User: The target is AIF-6, from Archaea.

Target sequence: MQIVNFYNNPNIGIFFYTTDKFTIIPTITPENIKKELKTELKTELVETNIYNSSAVSIFLAGDEKVLFAPNIINKDERKILEKIKGIKLVILDTKLNALGNNIIINKNTAFVNPNFEDKTVKMIEENGYKVVKGRIGEVDTVGANIVKFGDKALITPDATNDEIKILNKELGLECEKGMINNSKIVKSGVIVNRNGMLISNYAMGSEMLLLEELWRNGY

Starting minibinder: DKLDEALKLFDELVEKPDEVKMSNRDKSKKLSEVINDLAAAVDTSDDDDVKEKLMKKFKKAVKHLIKL

Structure prediction before any mutation:
């Protein structure tokens, strides 16, 4: 676990998209932060904005096999993403452009915002995922309210018991309720893969203990 | 409505930041919520002109969050 100071921002998970194979970082990322990301996550870094925004993780979803990106990305961004080795880039034609806030994937199942168009659901299925529509905390932006640590997850305190049961049954996720940076929007508070995790200097000690437990038991 | 609250907070935190008495930690937390709500509002709007205006606010909020 590494504490990082990214422009005094508690919500570092908005900016960085990571898998076990690569990490996508906005073009404004300082060199000291690049070093911390490489050391902790042990991945190559891919430098690009998404939709000309530094909020890279808001727009991207996927796993180590497929990277989903919205059709609003520009040509230069698309070219950079296409060069990432070992993954398939899939452009989704959808009104729900904030894919990272609307999709969570585990064990070849995508749990998605219930308002995704049928055409988009079919495209996700054609790329190897069972699709389950649902809500977390009774809101549609499911990806913002959960962060996975392998087969474990931290989930917003607003999640219902039925939502947690569905995530366990359909995705194989064992969820524990909690907050990061005293925020219910847990996806934005941590960057995590199999090799490590980064949090802001705003995280509380009790939050850090829970995150370490989830990470150790989820991989 | 979440959009109405997000637009009010956007104006307070991004357009008139000196008028708000709150810590940078609390500003960053609330602005991150605004960013997520603006992204959702762009996605659910049926009007292309409204989408463009909301996306501009979203991008401005992200830039402001980085500078806090």
């Amino acid at each position: 676990m590494q504490i990082v100071n990214f422009y005094n921002n508690p919500n570092i998970g908005i900016f960085f998209y990571t898998t076990d194979k690569f990490t996508i970082i906005p073009t404004i990322t300082p060199e000291n932060i690049k070093k911390e990301l490489k050391t902790e996550l042990k991945t190559e870094l891919v430098e690009t904005n998404i939709y000309n925004s530094s909020a890279v993780s808001i727009f991207l979803a996927g796993d180590e096999k497929v990277l989903f990106a919205p059709n609003i990305i520009n040509k230069d961004e698309r070219k950079i993403l296409e060069k990432i080795k070992g993954i398939k880039l899939v452009i989704l034609d959808t009104k729900l452009n904030a894919l990272g806030n609307n999709i969570i994937i585990n064990k070849n199942t995508a749990f998605v915002n219930p308002n995704f168009e049928d055409k988009t659901v079919k495209m996700i299925e054609e790329n190897g995922y069972k699709v389950v529509k649902g809500r977390i905390g009774e809101v549609d932006t499911v990806g913002a309210n959960i962060v996975k640590f392998g087969d474990k997850a931290l989930i917003t305190p607003d999640a219902t018991n039925d939502e947690i049961k569905i995530l366990n049954k359909e995705l194989g996720l064992e969820c524990e309720k909690g907050m990061i940076n005293n925020s219910k929007i847990v996806k934005s508070g941590v960057i995590v893969n199999r090799n490590g995790m980064l949090i802001s200097n705003y995280a509380m000690g009790s939050e850090m203990l829970l995150l370490e437990e989830l990470w150790r038991n989820g991989y | 409505d979440k959009l109405d609250e997000a637009l009010k907070l956007f104006d307070e935190l991004v357009e008139k930041p000196d008028e708000v008495k709150m810590s940078n930690r609390d500003k960053s937390k609330k602005l991150s919520e605004v960013i997520n709500d603006l992204a959702a509002a762009v996605d659910t709007s049926d009007d292309d002109d409204v989408k463009e205006k909301l996306m501009k606010k979203f991008k401005k909020a992200v830039k402001h969050l980085i500078k806090l």

Model: All the structures and binding effects described here come from computational prediction, not from laboratory measurement.

User: What does the swap Leu65Met do to the binder?

Model: Predicted affinity is about the same. Leu65, in the binder's third helix, rests against the target's Asn9 and Phe15. Methionine keeps the Phe15 contact, reaches the target's Ile14 and makes a backbone hydrogen bond to Asn9. Either hydrophobic side chain seems to suit this patch, and the starting sequence remains the working design.

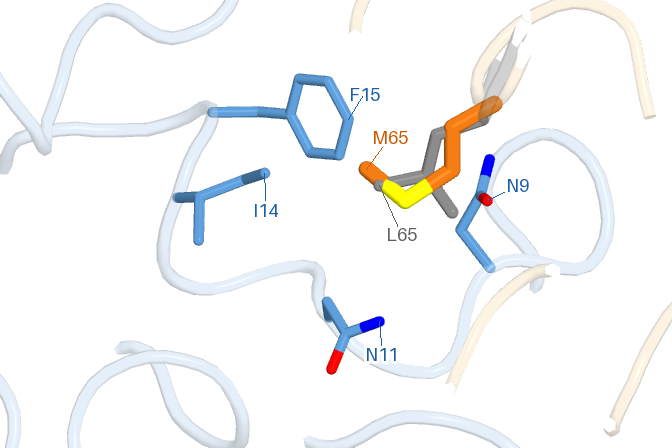
Leu65Met is shown with the old side chain in gray, the new one in orange, and the target's Asn9, Asn11, Ile14 and Phe15 in blue. In every panel, a dashed line is a polar contact in that particular model; some don't hold up in repeat predictions, and the text doesn't count them.

User: What about Ile66Glu, one position along?

Model: This design is predicted to bind about as tightly. Isoleucine lies against the target's Tyr7, Phe15 and Ile28. Glutamate gives up Tyr7, keeps the others and hydrogen-bonds to the target's Ser54, so the polar gain may offset the lost packing. The working design keeps Ile66.

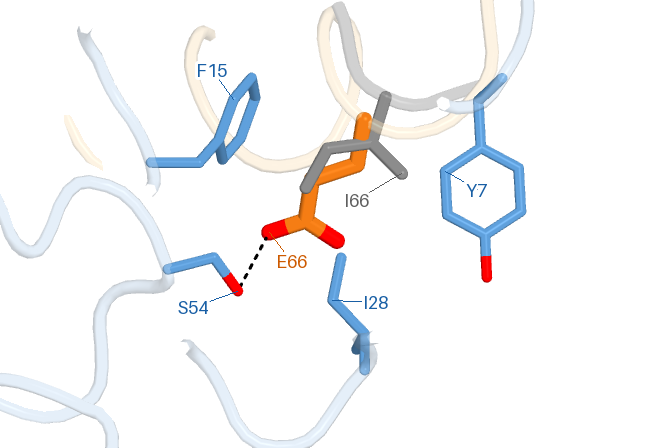
Ile66Glu appears with the target's Tyr7, Phe15, Ile28 and Ser54.

User: How does Lys59Ile fare?

Model: Predicted affinity decreases, and the swap is dropped. Lys59, in the binder's third helix, lies along the target's Tyr51 and hydrogen-bonds to its backbone. Isoleucine's shorter, branched side chain cannot donate such a bond. That is a plausible cause, though the variant has no reliable modelled position on the target.

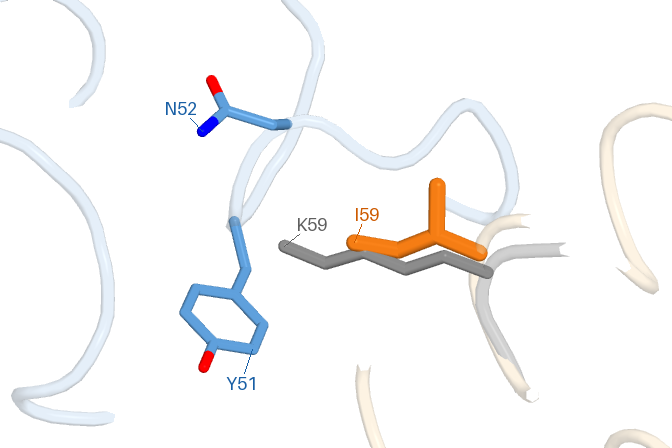
Lys59Ile is drawn beside the target's Tyr51 and Asn52.

User: And Leu68Phe, at the end of the binder?

Model: It is predicted to bind more weakly, so leucine stays. This loop residue only grazes the target's Tyr7 and Asn8, and the phenylalanine design cannot be placed with confidence. Such faint contacts do not explain the loss.

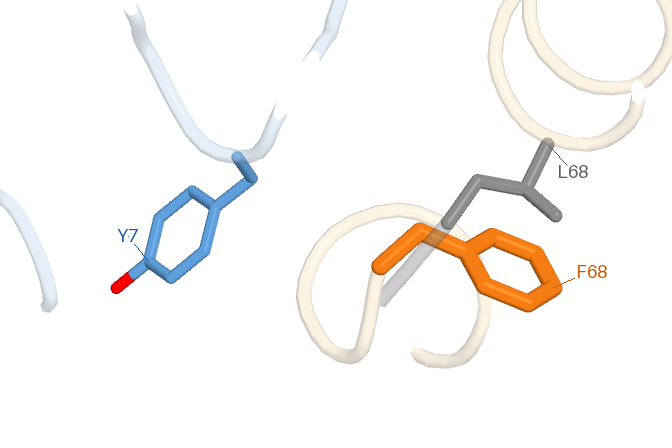
Leu68Phe is shown near the target's Tyr7.

User: What happens with Ser28Lys and Phe58Asp together?

Model: Predicted affinity is lower, and neither swap is kept. Ser28, in the binder's second helix, sits against the target's Pro10, while Phe58, in the third, meets the target's Ile58 and Phe59. The new contacts are uncertain. Aspartate would bring a charge to a hydrophobic patch, and lysine might crowd the proline, but this pair cannot separate the effects.

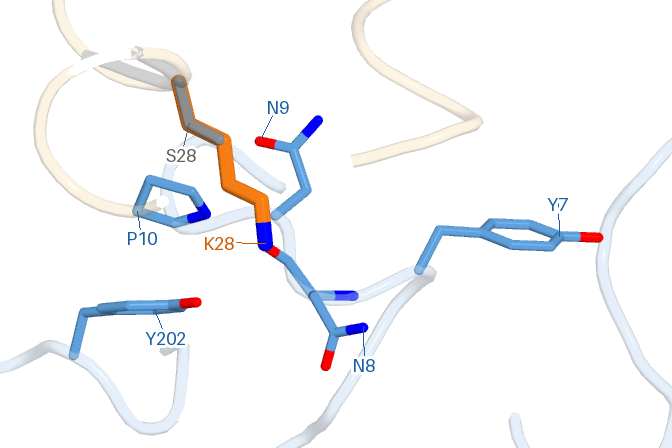
Ser28Lys is overlaid on the earlier design's pose, with the target's Tyr7, Asn8, Asn9, Pro10 and Tyr202.

User: What does Arg25Lys do?

Model: It leaves predicted affinity essentially unchanged. Arg25, in the binder's second helix, leans on the target's Tyr202 and hydrogen-bonds to its backbone. Lysine keeps the packing without the bond, which suggests that the bond adds little. The working design retains arginine.

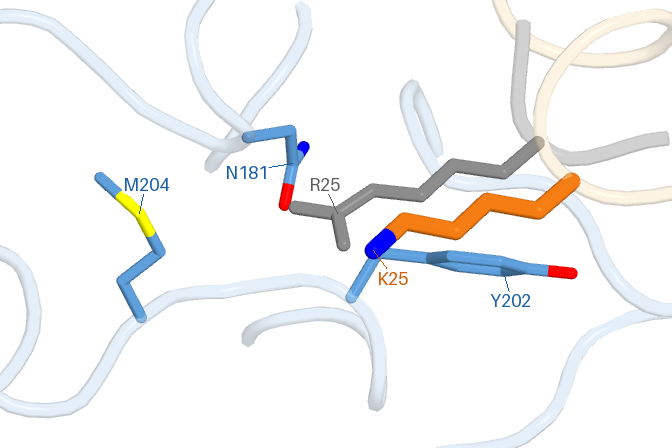
Arg25Lys appears with the target's Asn181, Tyr202 and Met204.

User: How about Arg25Glu with Met55Leu?

Model: Predicted affinity again holds level, and neither is carried forward. Glutamate still touches the target's Tyr202, without arginine's hydrogen bond. In the third helix, leucine meets the target's Tyr51 as methionine does. Preserved packing may be enough at both sites, even with the charge at position 25 reversed.

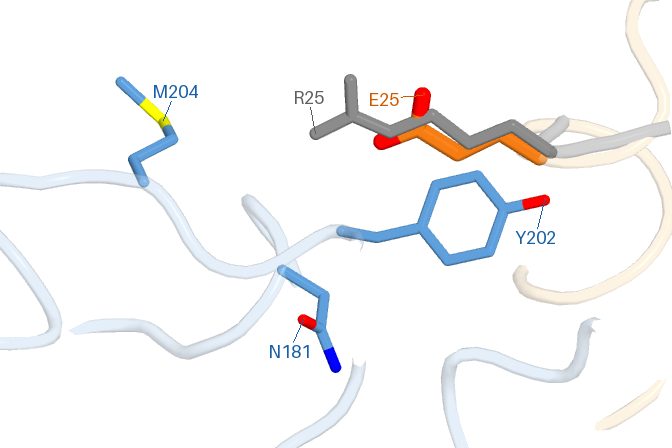
Arg25Glu is drawn with the target's Asn181, Tyr202 and Met204.

User: What comes of combining Thr44Met and Ile66Glu?

Model: The pair is predicted to bind more tightly, and both swaps enter the working design. Thr44, in the binder's second helix, has no lasting target contact, whereas the longer methionine reaches the target's Asn115. Glu66 again trades the target's Tyr7 for a hydrogen bond to Ser54 while staying against Phe15 and Ile28. The binder's Asp43 also gains a hydrogen bond to the target's Asn102 and loses its packing against Lys95. Since Ile66Glu alone is neutral, Met44 probably contributes, either by itself or in concert with Glu66.

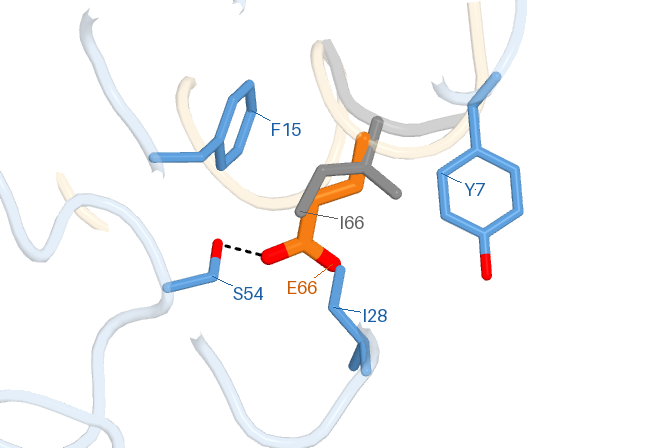
Ile66Glu is shown among the target's Tyr7, Phe15, Ile28 and Ser54.

User: What about Glu33Asp plus Glu66Ala?

Model: Predicted affinity is much lower, so both are discarded. Glu33, in the binder's second helix, touches the target's Ile185, and Glu66 engages the target's Phe15, Ile28 and Ser54. Both replacements are shorter and may fall out of reach, although the modelled complex is too uncertain to show this.

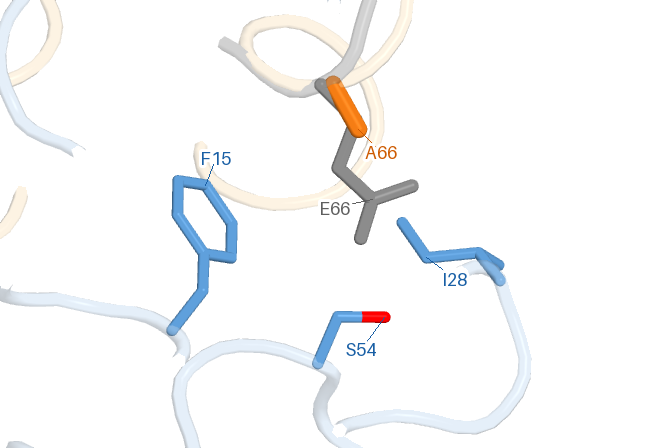
Glu66Ala appears beside the target's Phe15, Ile28 and Ser54.

User: And Glu66Ala alone?

Model: This too is predicted to bind far more weakly, so the large loss does not require Glu33Asp. No dependable arrangement emerges, but alanine cannot replace the side-chain bond to the target's Ser54 and is probably too small to cover Phe15 and Ile28. Isoleucine also lacks that bond yet matches glutamate in the starting design, which points to lost packing as the likelier cause. Glu66 stays.

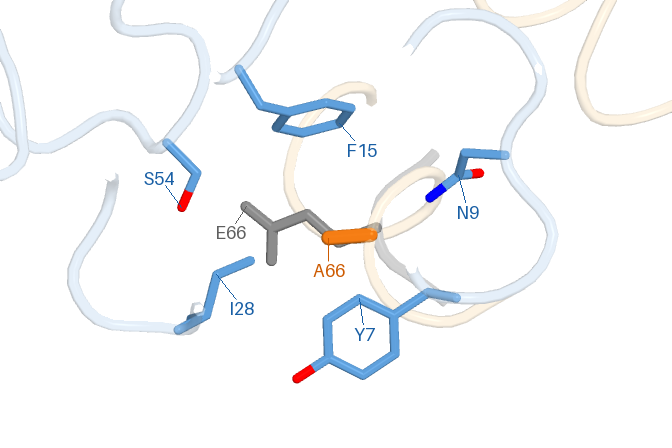
Glu66Ala is drawn with the target's Tyr7, Asn9, Phe15, Ile28 and Ser54.

User: What is the effect of Lys2Arg, in the first helix?

Model: There is no appreciable change in predicted affinity. Both side chains are positively charged and merely brush the target's Val139, so the position seems peripheral. The swap is not adopted.

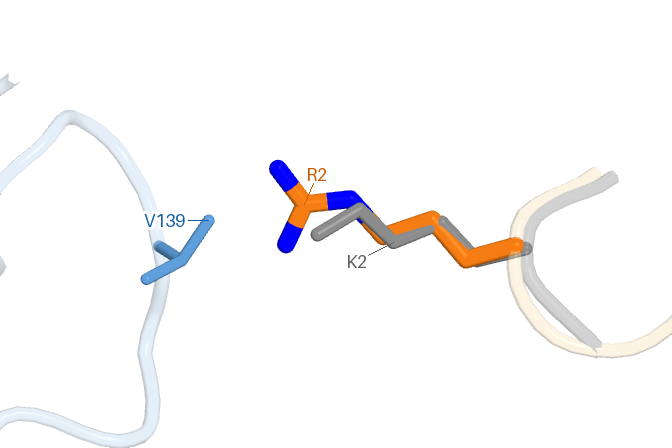
Lys2Arg is shown near the target's Val139.

User: And the same exchange in the third helix, Lys51Arg?

Model: Predicted affinity increases greatly, and Arg51 joins the working design. Lysine hardly reaches the target's Lys95. Arginine lies against that residue, hydrogen-bonds to its backbone and also bonds to the target's Asn97. The charge is the same, so the gain probably comes from arginine's broad guanidinium group, which can donate hydrogen bonds in several directions.

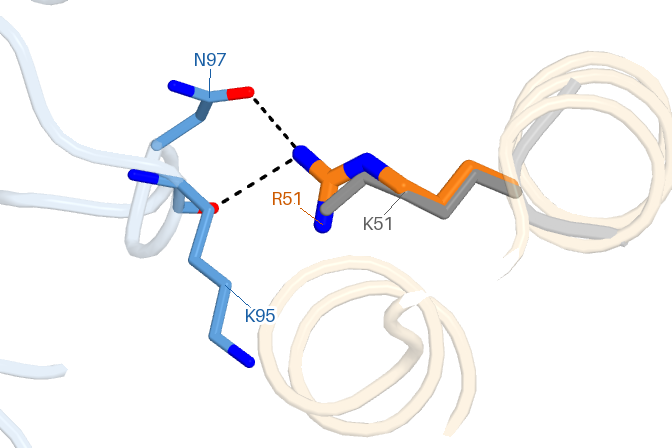
Lys51Arg appears with the target's Lys95 and Asn97.

User: How do Arg51Lys and Phe58Val fare together?

Model: The design is predicted to bind much more weakly and is set aside. Its contacts cannot be assigned reliably. Returning to lysine presumably forfeits arginine's bonds to the target's Lys95 and Asn97, which could explain a large loss by itself. Valine may also be too small to replace the binder's Phe58 against the target's Ala55, Ile58 and Phe59, but its share is unknown.

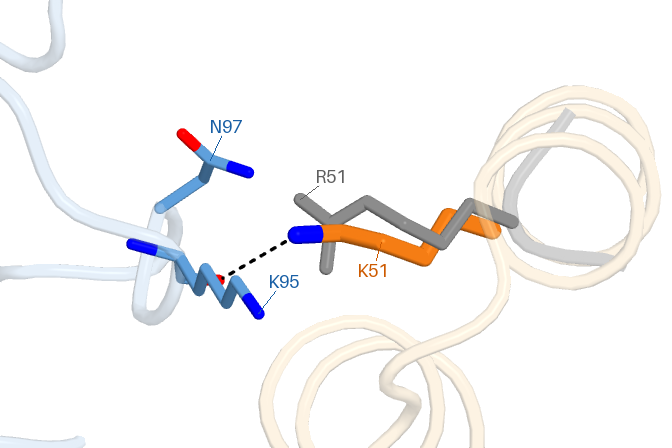
Arg51Lys is drawn beside the target's Lys95 and Asn97.

User: What does Leu65Gln do?

Model: Predicted affinity decreases sharply, so Leu65 is retained. Leucine sits against the target's Asn9 and Phe15, with a backbone hydrogen bond to Asn9, while glutamine's placement is unresolved. Methionine is tolerated here and is similar to glutamine in size, which suggests that the polar amide is a poor partner for the Phe15 ring.

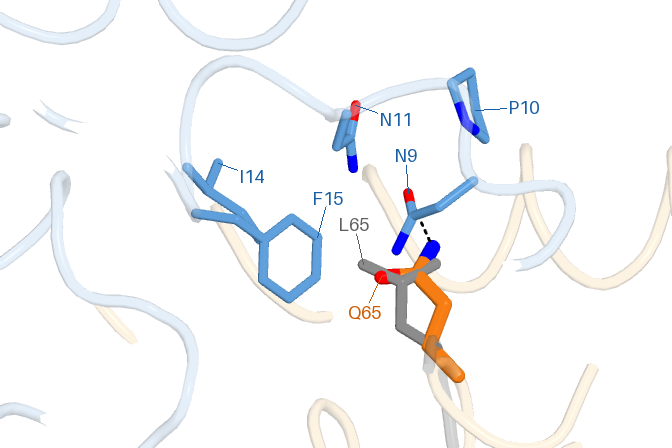
Leu65Gln is shown with the target's Asn9, Pro10, Asn11, Ile14 and Phe15.

User: What about Ala39Glu, in the second helix?

Model: Predicted affinity is far lower, and alanine stays. It lightly touches the target's Ile58 and Ala98. Glutamate presses against Ala98, and the binder's Arg51 loses its hydrogen bond to the target's Asn97. A larger, charged side chain may crowd this spot or draw the arginine away from its partner.

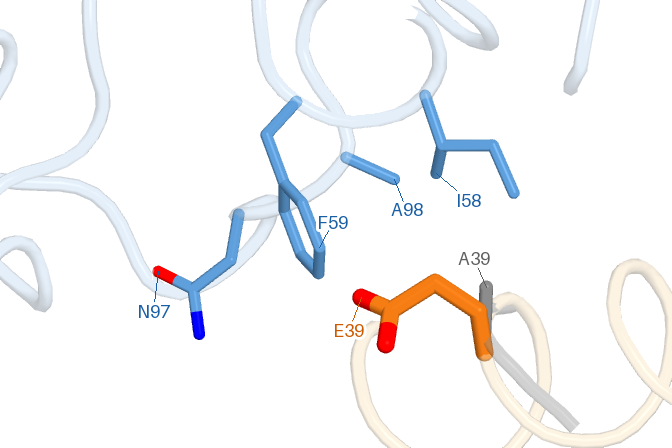
Ala39Glu appears among the target's Ile58, Phe59, Asn97 and Ala98.

User: What happens with Phe58Ile and Leu68Ile?

Model: This design is predicted to bind far more weakly, and neither swap is kept. The binder's Phe58 spans the target's Ala55, Ile58 and Phe59, while its Leu68 only skims the target's Tyr7 and Asn8. Neither isoleucine can be located confidently. Losing the broad aromatic ring is a plausible cause, but Leu68Phe shows that position 68 can matter too.

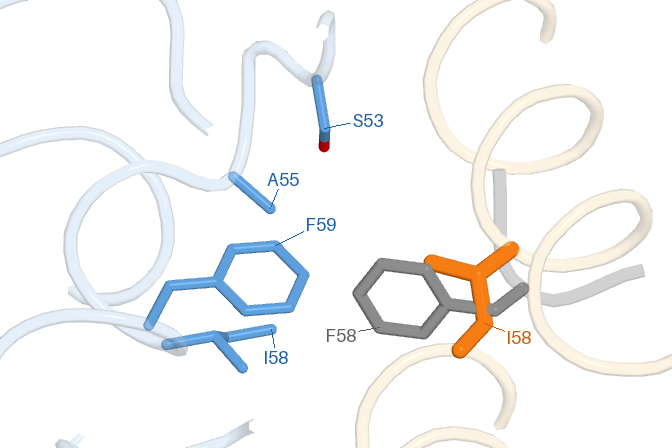
Phe58Ile is drawn with the target's Ser53, Ala55, Ile58 and Phe59.

User: How does Ser32Leu turn out?

Model: Predicted affinity is higher, and the working design takes on Leu32. At this second-helix position, serine touches the target's Asn11 and hydrogen-bonds to Ser188. Leucine gives up that bond and nestles against Asn11, Ile185 and Ser188. Nearby, the binder's Lys29 and Glu33 lose their packing against the target's Ser183 and Ile185, respectively. The larger hydrophobic side chain appears to fill the space well enough to outweigh those losses.

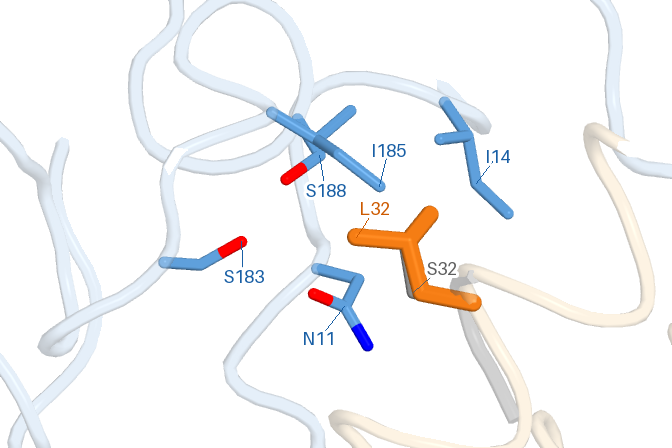
Ser32Leu is shown with the target's Asn11, Ile14, Ser183, Ile185 and Ser188.

User: And Lys30Leu, in the same helix?

Model: Predicted affinity stays about where it is. Neither side chain makes a persistent contact with the target, so leucine apparently has nothing there to cover. The working design keeps Lys30.

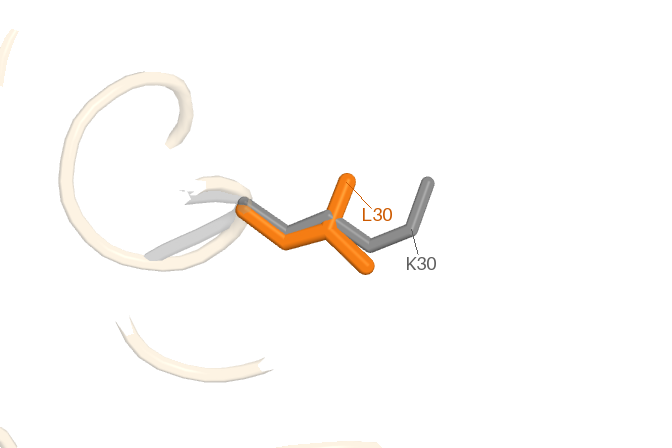
Lys30Leu is shown with no target residue close enough to draw.

User: Which design is best overall?

Model: It carries Ser32Leu, Thr44Met, Lys51Arg and Ile66Glu. It is predicted to bind much more tightly than the starting design, and its interface is modelled with confidence.

Final sequence: DKLDEALKLFDELVEKPDEVKMSNRDKSKKLLEVINDLAAAVDMSDDDDVREKLMKKFKKAVKHLEKL

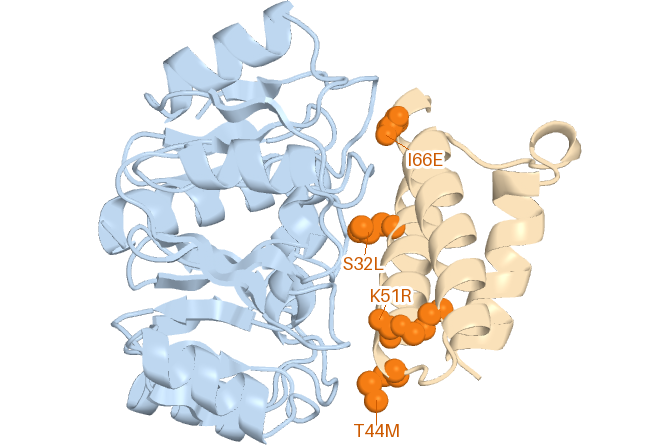
The whole final complex is shown with the target in pale blue, the binder in pale orange and the side chains that differ from the start as orange spheres.

User: What does this target want from a binder?

Model: The predictions favor an interface carried by the binder's second and third helices, mixing hydrophobic packing with well-placed hydrogen bonds. The clearest single gains are arginine at 51, bonding to the target's Lys95 and Asn97, and leucine at 32, against the target's Asn11, Ile185 and Ser188. Around the target's Phe15, they favor leucine or methionine at 65 and a side chain with some reach at 66, such as glutamate or isoleucine. Methionine at 44 is favored alongside Glu66.

They also support keeping the binder's Lys59 against the target's Tyr51, a small residue at 39 and leucine at 68. The binder's Phe58 looks worth preserving for the target's Ile58 and Phe59, although it is only ever changed in pairs. Its Asn36, Asp43 and Asp46 supply polar links, including those to the target's Asn101, Asn102 and Lys95, respectively, but no swap tests them. Binder positions 2, 25, 30 and 55 tolerate the swaps tried.

The predictions argue against glutamate at 39, isoleucine at 59, glutamine at 65, alanine at 66 and phenylalanine at 68, and, less certainly, against giving up the aromatic ring at 58.